A binder for this site on glutathione peroxidase from Gigasporaceae had to satisfy several kinds of chemistry at once. The surface, built mostly from loops, placed aromatic rings beside glycines, polar amides and charged side chains. Covering the rings meant approaching polar groups too, and such groups are costly to take out of water unless they receive a new partner.

The target sequence was: MSAEHFHAQKVKDITGQEYKLDQLKGKFVLVVNVASKCGFTKQYTGLEKLYQDYNNNGQDFVILGFPCNQFGSQEPDTEENIQKFCKNTYNVSFPLFSKIEVNGSNADPLYSKVLNTFPDPKKDNPIKWNFTKFLIDREGNIIKRYEPNETPESIEGDISKLVKGETLSQ

The starting design, a 63-residue minibinder, was: SLTPGEESARQLLADYYMLLRMTRRAKRRGDSPGDVRTLQDQAEAMRMYYLAAVAQGARERRQ

A model of the two together, with the target as the first chain:
Amino acid sequence: MSAEHFHAQKVKDITGQEYKLDQLKGKFVLVVNVASKCGFTKQYTGLEKLYQDYNNNGQDFVILGFPCNQFGSQEPDTEENIQKFCKNTYNVSFPLFSKIEVNGSNADPLYSKVLNTFPDPKKDNPIKWNFTKFLIDREGNIIKRYEPNETPESIEGDISKLVKGETLSQ
Amino acid sequence: SLTPGEESARQLLADYYMLLRMTRRAKRRGDSPGDVRTLQDQAEAMRMYYLAAVAQGARERRQ
Repeated sequence: MSAEHFHAQKVKDITGQEYKLDQLKGKFVLVVNVASKCGFTKQYTGLEKLYQDYNNNGQDFVILGFPCNQFGSQEPDTEENIQKFCKNTYNVSFPLFSKIEVNGSNADPLYSKVLNTFPDPKKDNPIKWNFTKFLIDREGNIIKRYEPNETPESIEGDISKLVKGETLSQ
Repeated sequence: SLTPGEESARQLLADYYMLLRMTRRAKRRGDSPGDVRTLQDQAEAMRMYYLAAVAQGARERRQ
């Protein structure tokens, strides 16, 4: 498996423990860069509902939330406080991770080597703002990128089709 | 009290004005045209997100 493949990556969860993405083989994954002080932060509610509706006891669908402070400095707090905020305010139960950079020379390899090469690996496609989303298939292939204004509710139809074994149409 | 759409609109407006200031600062610093264009595109997108949130807030008020 290539070092630039989604499942070859490893990250740190929000408590600082190693999390290897190869455990996600066979599942659809939505990867989201998040922030606690953004006009889109209320999307956590829709993300949690989407997660609960499609997770199917961990078998089908997982959301990975990556706190990032690069856009407007809208995630300034510690991981401990981010976790408390997400749990207390939005009842988030999907995995949250340690704060990372998603653009620039210090970007986490998950973003710099995998996600930001989509759809054209010969062209930079950097993250533009908080709540940018990537949909990953069961084999670790990136299927779709959603811009911040594409809400979890608007994404649900795509997830529903995929977990039933359908493909996404244009 | 503010509706959910009005709360979102208020924060998005603040984000929009922040991006305008960042763009002005980047131009004064002589940042690359590509870097300035990135900020301008983000500001324009934020303006459109703000207007959509304002419209949603108005619909919520009628209900």

All structures, and all verdicts on whether a mutation helped, hurt or left binding alone, were computed rather than measured.

On the binder's first helix, Gln11 lay against target Gly39 and Leu12 against target Phe40, while Asp15 hydrogen-bonded to target Gln74. Binder residues Asp15, Met18, Leu19, Gln42 and Met46 gathered around target Trp129. From the second helix, binder Tyr49 touched target Phe40, Pro148 and Asn149.

The first trial was Q11D, which in this model appeared to leave the binder far better at binding the target. Aspartate kept the glutamine's contact with target Gly39 and added a salt bridge to target Lys42. That charge pairing probably explained the gain, even though binder Arg10 now also lay near the same lysine. This variant became the running best.

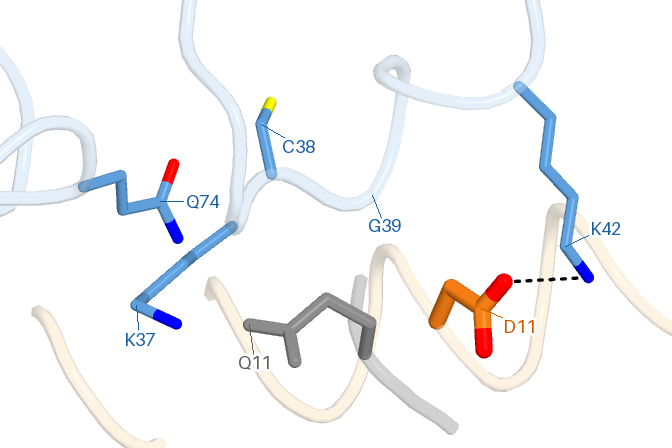
Q11D near target Gly39 and Lys42, with the old side chain in gray, the new one in orange and target residues in blue. Each close-up shows one of several predicted models, with close polar atoms joined by dashes; the text goes by what most predictions agree on, which may be fewer bonds.

The second trial combined D15E and E44A, and the variant was expected to bind far more weakly than the running best. Binder Asp15 had hydrogen-bonded to the target's Gly39 backbone and Gln74 while resting on Trp129. Glutamate kept those bonds but leaned on target Cys38 and Gly39 instead, and binder Met18 lost target Gly72 and Gln74. Binder position 44, on the second helix, made no lasting contact in either form. Neither mutation was kept.

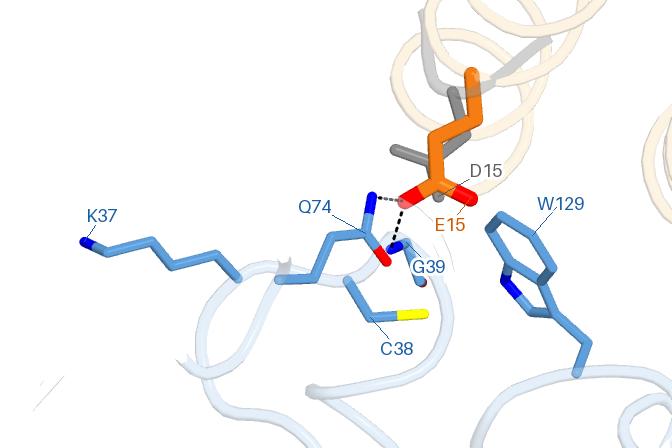
D15E with target Cys38, Gly39, Gln74 and Trp129.

The third trial tested D15E alone, and the modeled complex suggested that it greatly loosened binding. Again the hydrogen bonds survived while the contact with target Trp129 disappeared. Binder Leu12 also parted from target Gly39, and binder Met18 from target Gly72. One extra methylene was thus enough to do the harm, perhaps because a longer side chain could reach the same partners only by disturbing the fit around it.

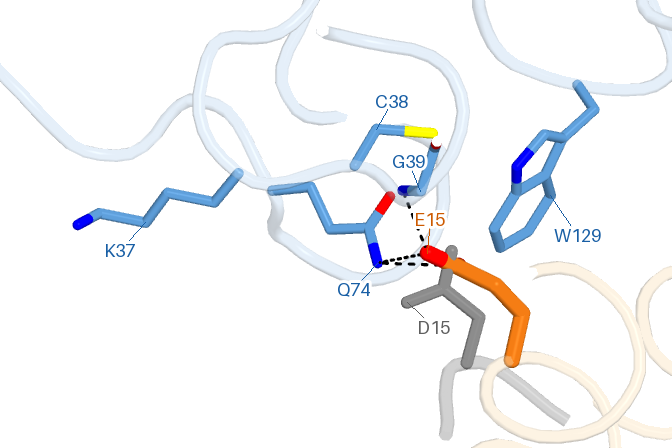
D15E beside target Gly39, Gln74 and Trp129.

With M22K in place in the fourth trial, the binder was predicted to bind about as before. Methionine and lysine both reached target Gly72 from the first helix, suggesting that lysine's hydrocarbon stem could stand in for methionine. The running best kept Met22.

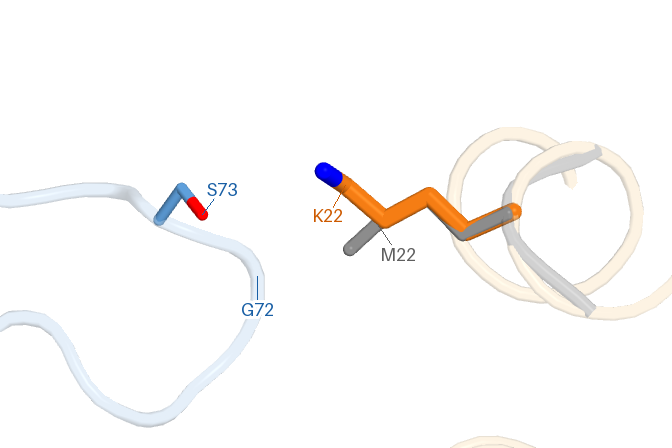
M22K next to target Gly72 and Ser73.

The fifth trial introduced D15V, and affinity was estimated to be far lower than that of the running best. Valine still touched target Trp129, but its side chain could not hydrogen-bond to target Gly39 or Gln74. Neighboring contacts rearranged, with binder Asp11 and Leu12 both leaving target Gly39. Nonpolar contact alone was apparently a poor substitute for the aspartate's bonds.

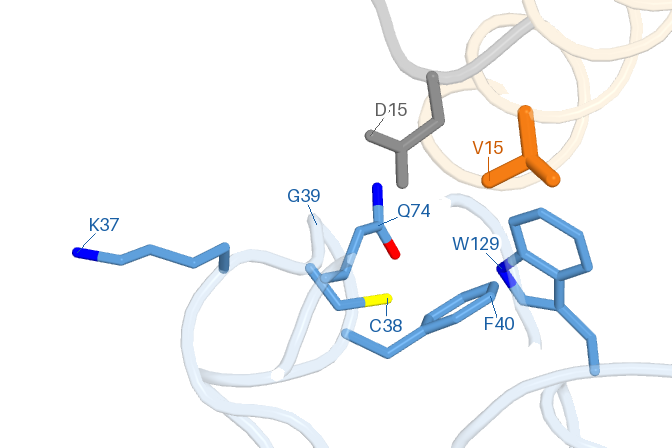
D15V among target Gly39, Phe40, Gln74 and Trp129.

The sixth trial paired R10Y with Y49I, which in this model appeared to leave the binder worse at binding. Replacing binder Arg10 removed a positive charge near target Lys42, though the tyrosine found no steady partner. Binder Ile49 retained target Pro148 and Asn149 but lost Phe40, while binder Ser8 picked up target Phe40 and Asn149. Losing the ring at position 49 was a plausible cause, but this trial could not separate the mutations, and both were dropped.

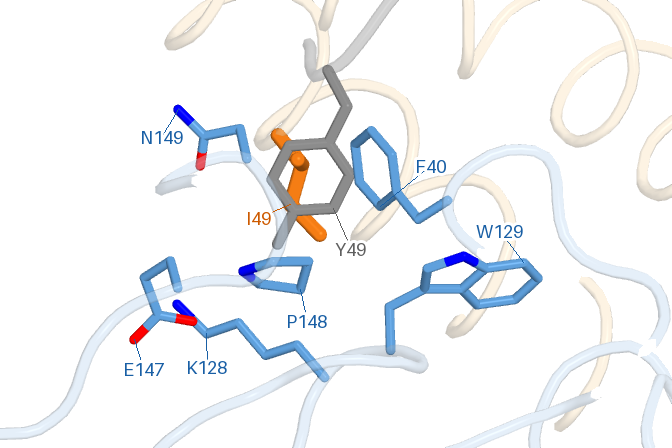
Y49I with target Phe40, Pro148 and Asn149.

In the seventh trial, the Y49Q variant was expected to bind much more weakly than the running best. The binder took a different pose, in which its Gln49 hydrogen-bonded to target Lys42 and no longer covered target Phe40, Pro148 and Asn149. A flexible amide probably could not replace the broad ring that had helped seat the second helix.

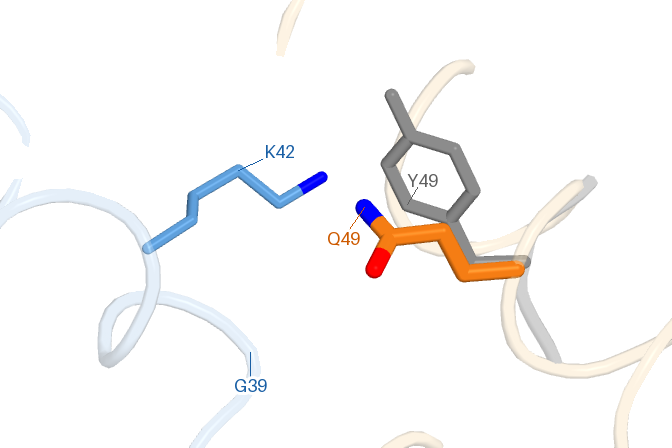
Y49Q near target Gly39 and Lys42, with the old binder laid onto the new pose.

The eighth trial joined L12G and Y49F, and the modeled complex suggested much looser binding than for the running best. Binder Leu12 had covered target Gly39 and Phe40, whereas glycine only grazed Phe40. Binder Phe49 kept target Pro148 and Asn149 and reached Lys128 and Glu147, but it too gave up Phe40. Binder Met46 gained contact with that ring, apparently without making up the loss. Glycine also tends to destabilize helices, although neither mutation could be blamed alone.

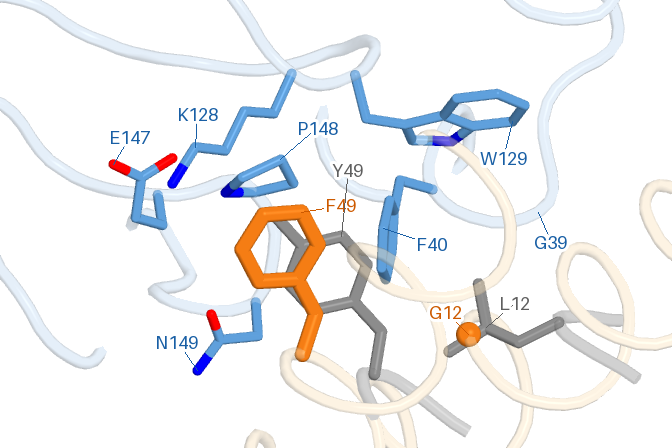
L12G and Y49F with target Gly39, Phe40, Glu147, Pro148 and Asn149.

Once D15S and A52V were introduced in the ninth trial, the binder was predicted to bind far more loosely. It could not be placed reliably, so its new contacts were unknown. Serine lacked the charge and reach of binder Asp15, and valine added bulk where binder Ala52 had only brushed target Asn149. Either might have contributed.

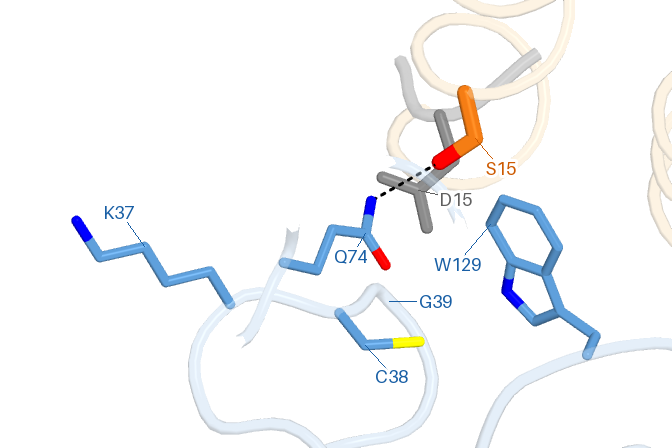
D15S with target Gly39, Gln74 and Trp129.

The tenth trial made M46Y, whose affinity was estimated to be far below that of the running best. Binder Met46 had rested against target Trp129, but the variant gave no trustworthy arrangement to inspect. One possibility was that a large, rigid ring did not fit where the flexible methionine had.

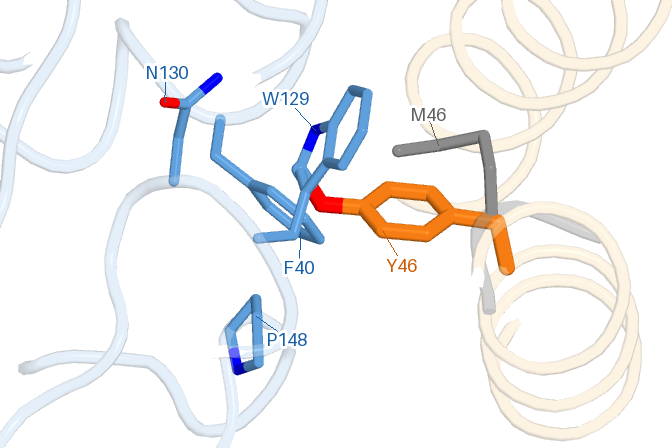
M46Y with target Phe40, Trp129 and Pro148.

The eleventh trial, D15T, appeared in this model to make the binder worse at binding. Like valine, threonine stayed against target Trp129 and lost the hydrogen bonds to target Gly39 and Gln74, so its hydroxyl seemed no replacement for the carboxylate. The penalty was milder than with valine, a difference the contacts did not clearly explain. The running best still carried only Q11D.

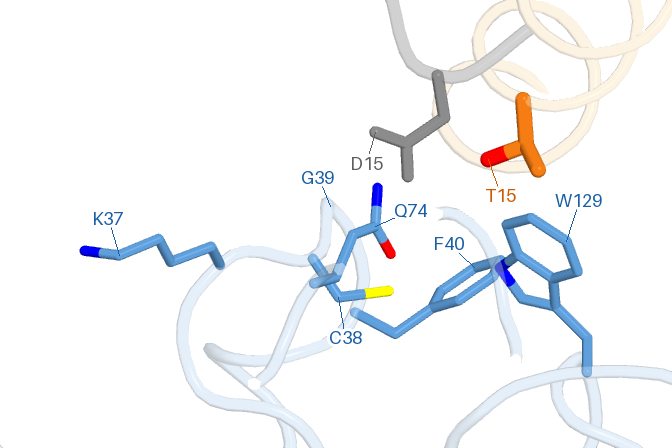
D15T among target Gly39, Phe40, Gln74 and Trp129.

The twelfth trial combined S8L and M18Q, and this variant was expected to bind more tightly than the running best. Binder Ser8 had lacked a steady partner, whereas leucine reached target Phe40. Binder Gln18 gave up the methionine's contacts with target Gly72 and Gln74. Elsewhere, binder Gln42 gained a hydrogen bond to the target's Gly72 backbone, and binder Asp11 lost its touch on target Gly39. Better burial of the phenylalanine and the new bond could both have helped, so neither mutation earned sole credit. Both were carried forward.

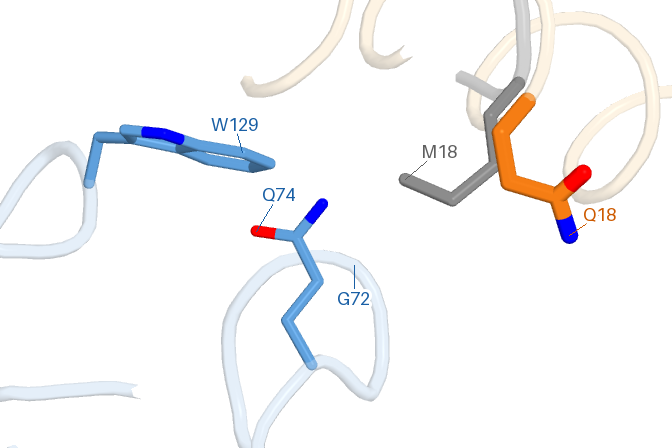
M18Q beside target Gly72, Gln74 and Trp129.

For the thirteenth trial, L12M, the modeled complex suggested far looser binding than for the new running best. Methionine touched target Gly39 and Phe40 just as leucine had. Binder Tyr49 lost a contact with target Trp129, while binder Gln18 gained a hydrogen bond to target Gln74. These shifts hardly explained so large a drop, though leucine's branched shape may have fitted better. Leu12 stayed in the binder.

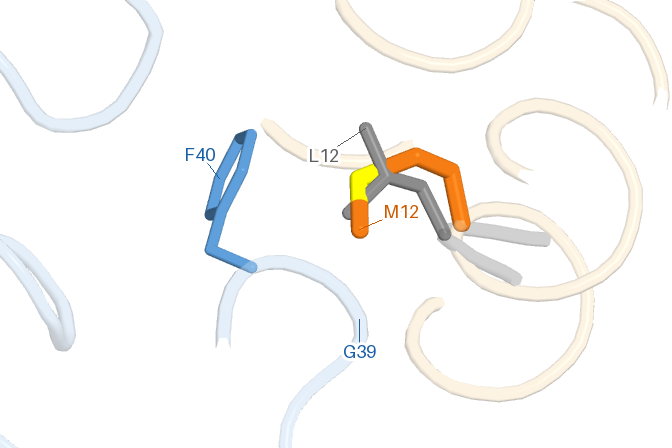
L12M against target Gly39 and Phe40.

With L12E and D15K installed in the fourteenth trial, the binder was predicted to hold the target far more loosely, and no dependable pose emerged. One mutation put a charge where leucine had covered target Phe40. The other replaced the acceptor for the target's Gly39 backbone with a long, positive side chain. Both were plausible liabilities, and neither was kept.

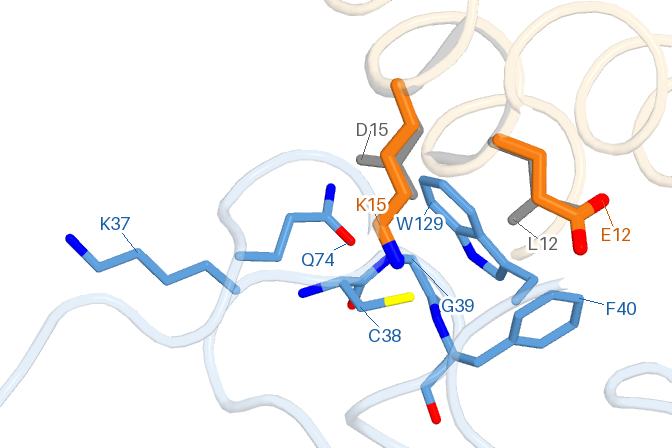
L12E and D15K near target Gly39, Phe40, Gln74 and Trp129, with the variant laid onto the earlier design's pose.

The fifteenth trial tested R10Y alone, and affinity was estimated to be close to that of the running best. The like-charge pairing with target Lys42 vanished and tyrosine made no stable contact, suggesting that the repulsion had cost little. This also pointed to Y49I as the likelier cause in the sixth trial, although the background had since changed. The binder kept Arg10.

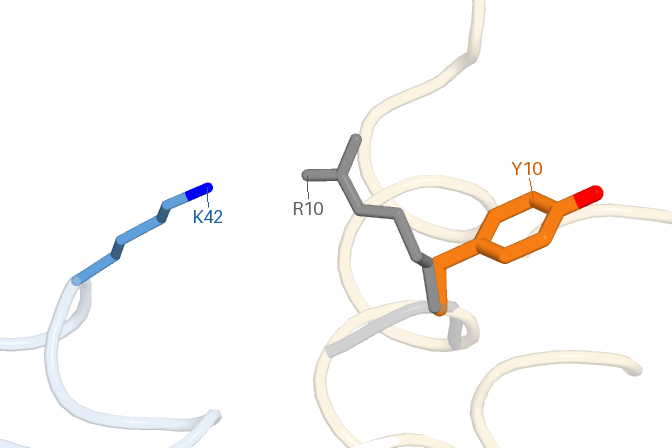
R10Y near target Lys42.

The sixteenth trial was M46V, which in this model appeared to leave the binder better at binding the target. Both side chains lay against target Trp129, so the contacts alone did not explain the gain. A compact valine may have met the ring with less crowding or less loss of flexibility, a reading consistent with the poor result for tyrosine. The mutation was retained.

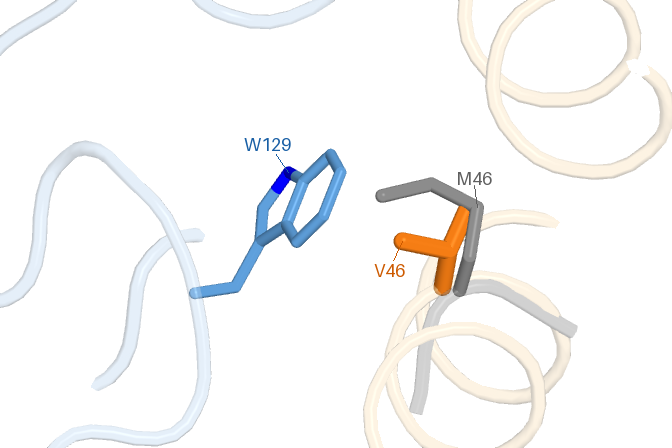
M46V against target Trp129.

The best design overall carried S8L, Q11D, M18Q and M46V, and was predicted to bind far better than the start.

Its sequence was: SLTPGEELARDLLADYYQLLRMTRRAKRRGDSPGDVRTLQDQAEAVRMYYLAAVAQGARERRQ

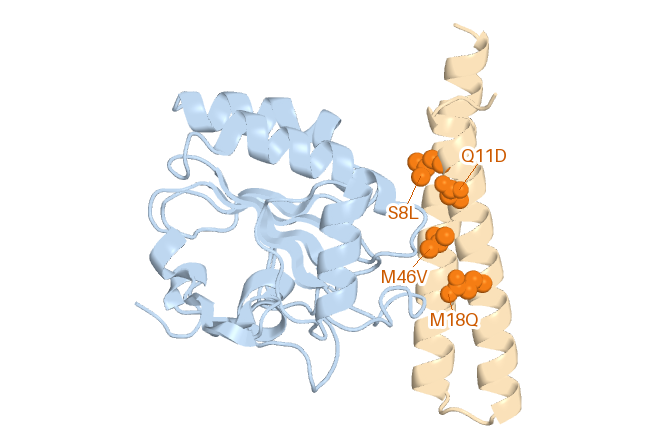
The whole final complex, with the target in pale blue, the binder in pale orange and side chains that differ from the start as orange spheres.

Taken together, the predictions favored precisely placed acids on the binder's first helix. Aspartate at position 11 paired with target Lys42, which binder Glu7 also reached in the final complex. Aspartate at position 15 bonded to the target's Gly39 backbone and Gln74 while touching Trp129, and longer or uncharged replacements fared worse.

Around the target's rings, the predictions favored nonpolar side chains of the right shape. Target Phe40 was best served by leucine at binder position 12, with leucine at 8 favored in the company of glutamine at 18. Target Trp129 suited a compact valine at binder position 46, alongside binder Leu19 and Gln42, which were never varied. Tyrosine at binder position 49 spanned both rings, covered target Pro148 and Asn149, and hydrogen-bonded to target Glu147. Binder positions 10 and 22 tolerated the substitutions tried. The changes to avoid in the binder, by these predictions, were replacing Asp15 or Leu12 even conservatively, removing the ring at 49, and adding a bulky one at 46.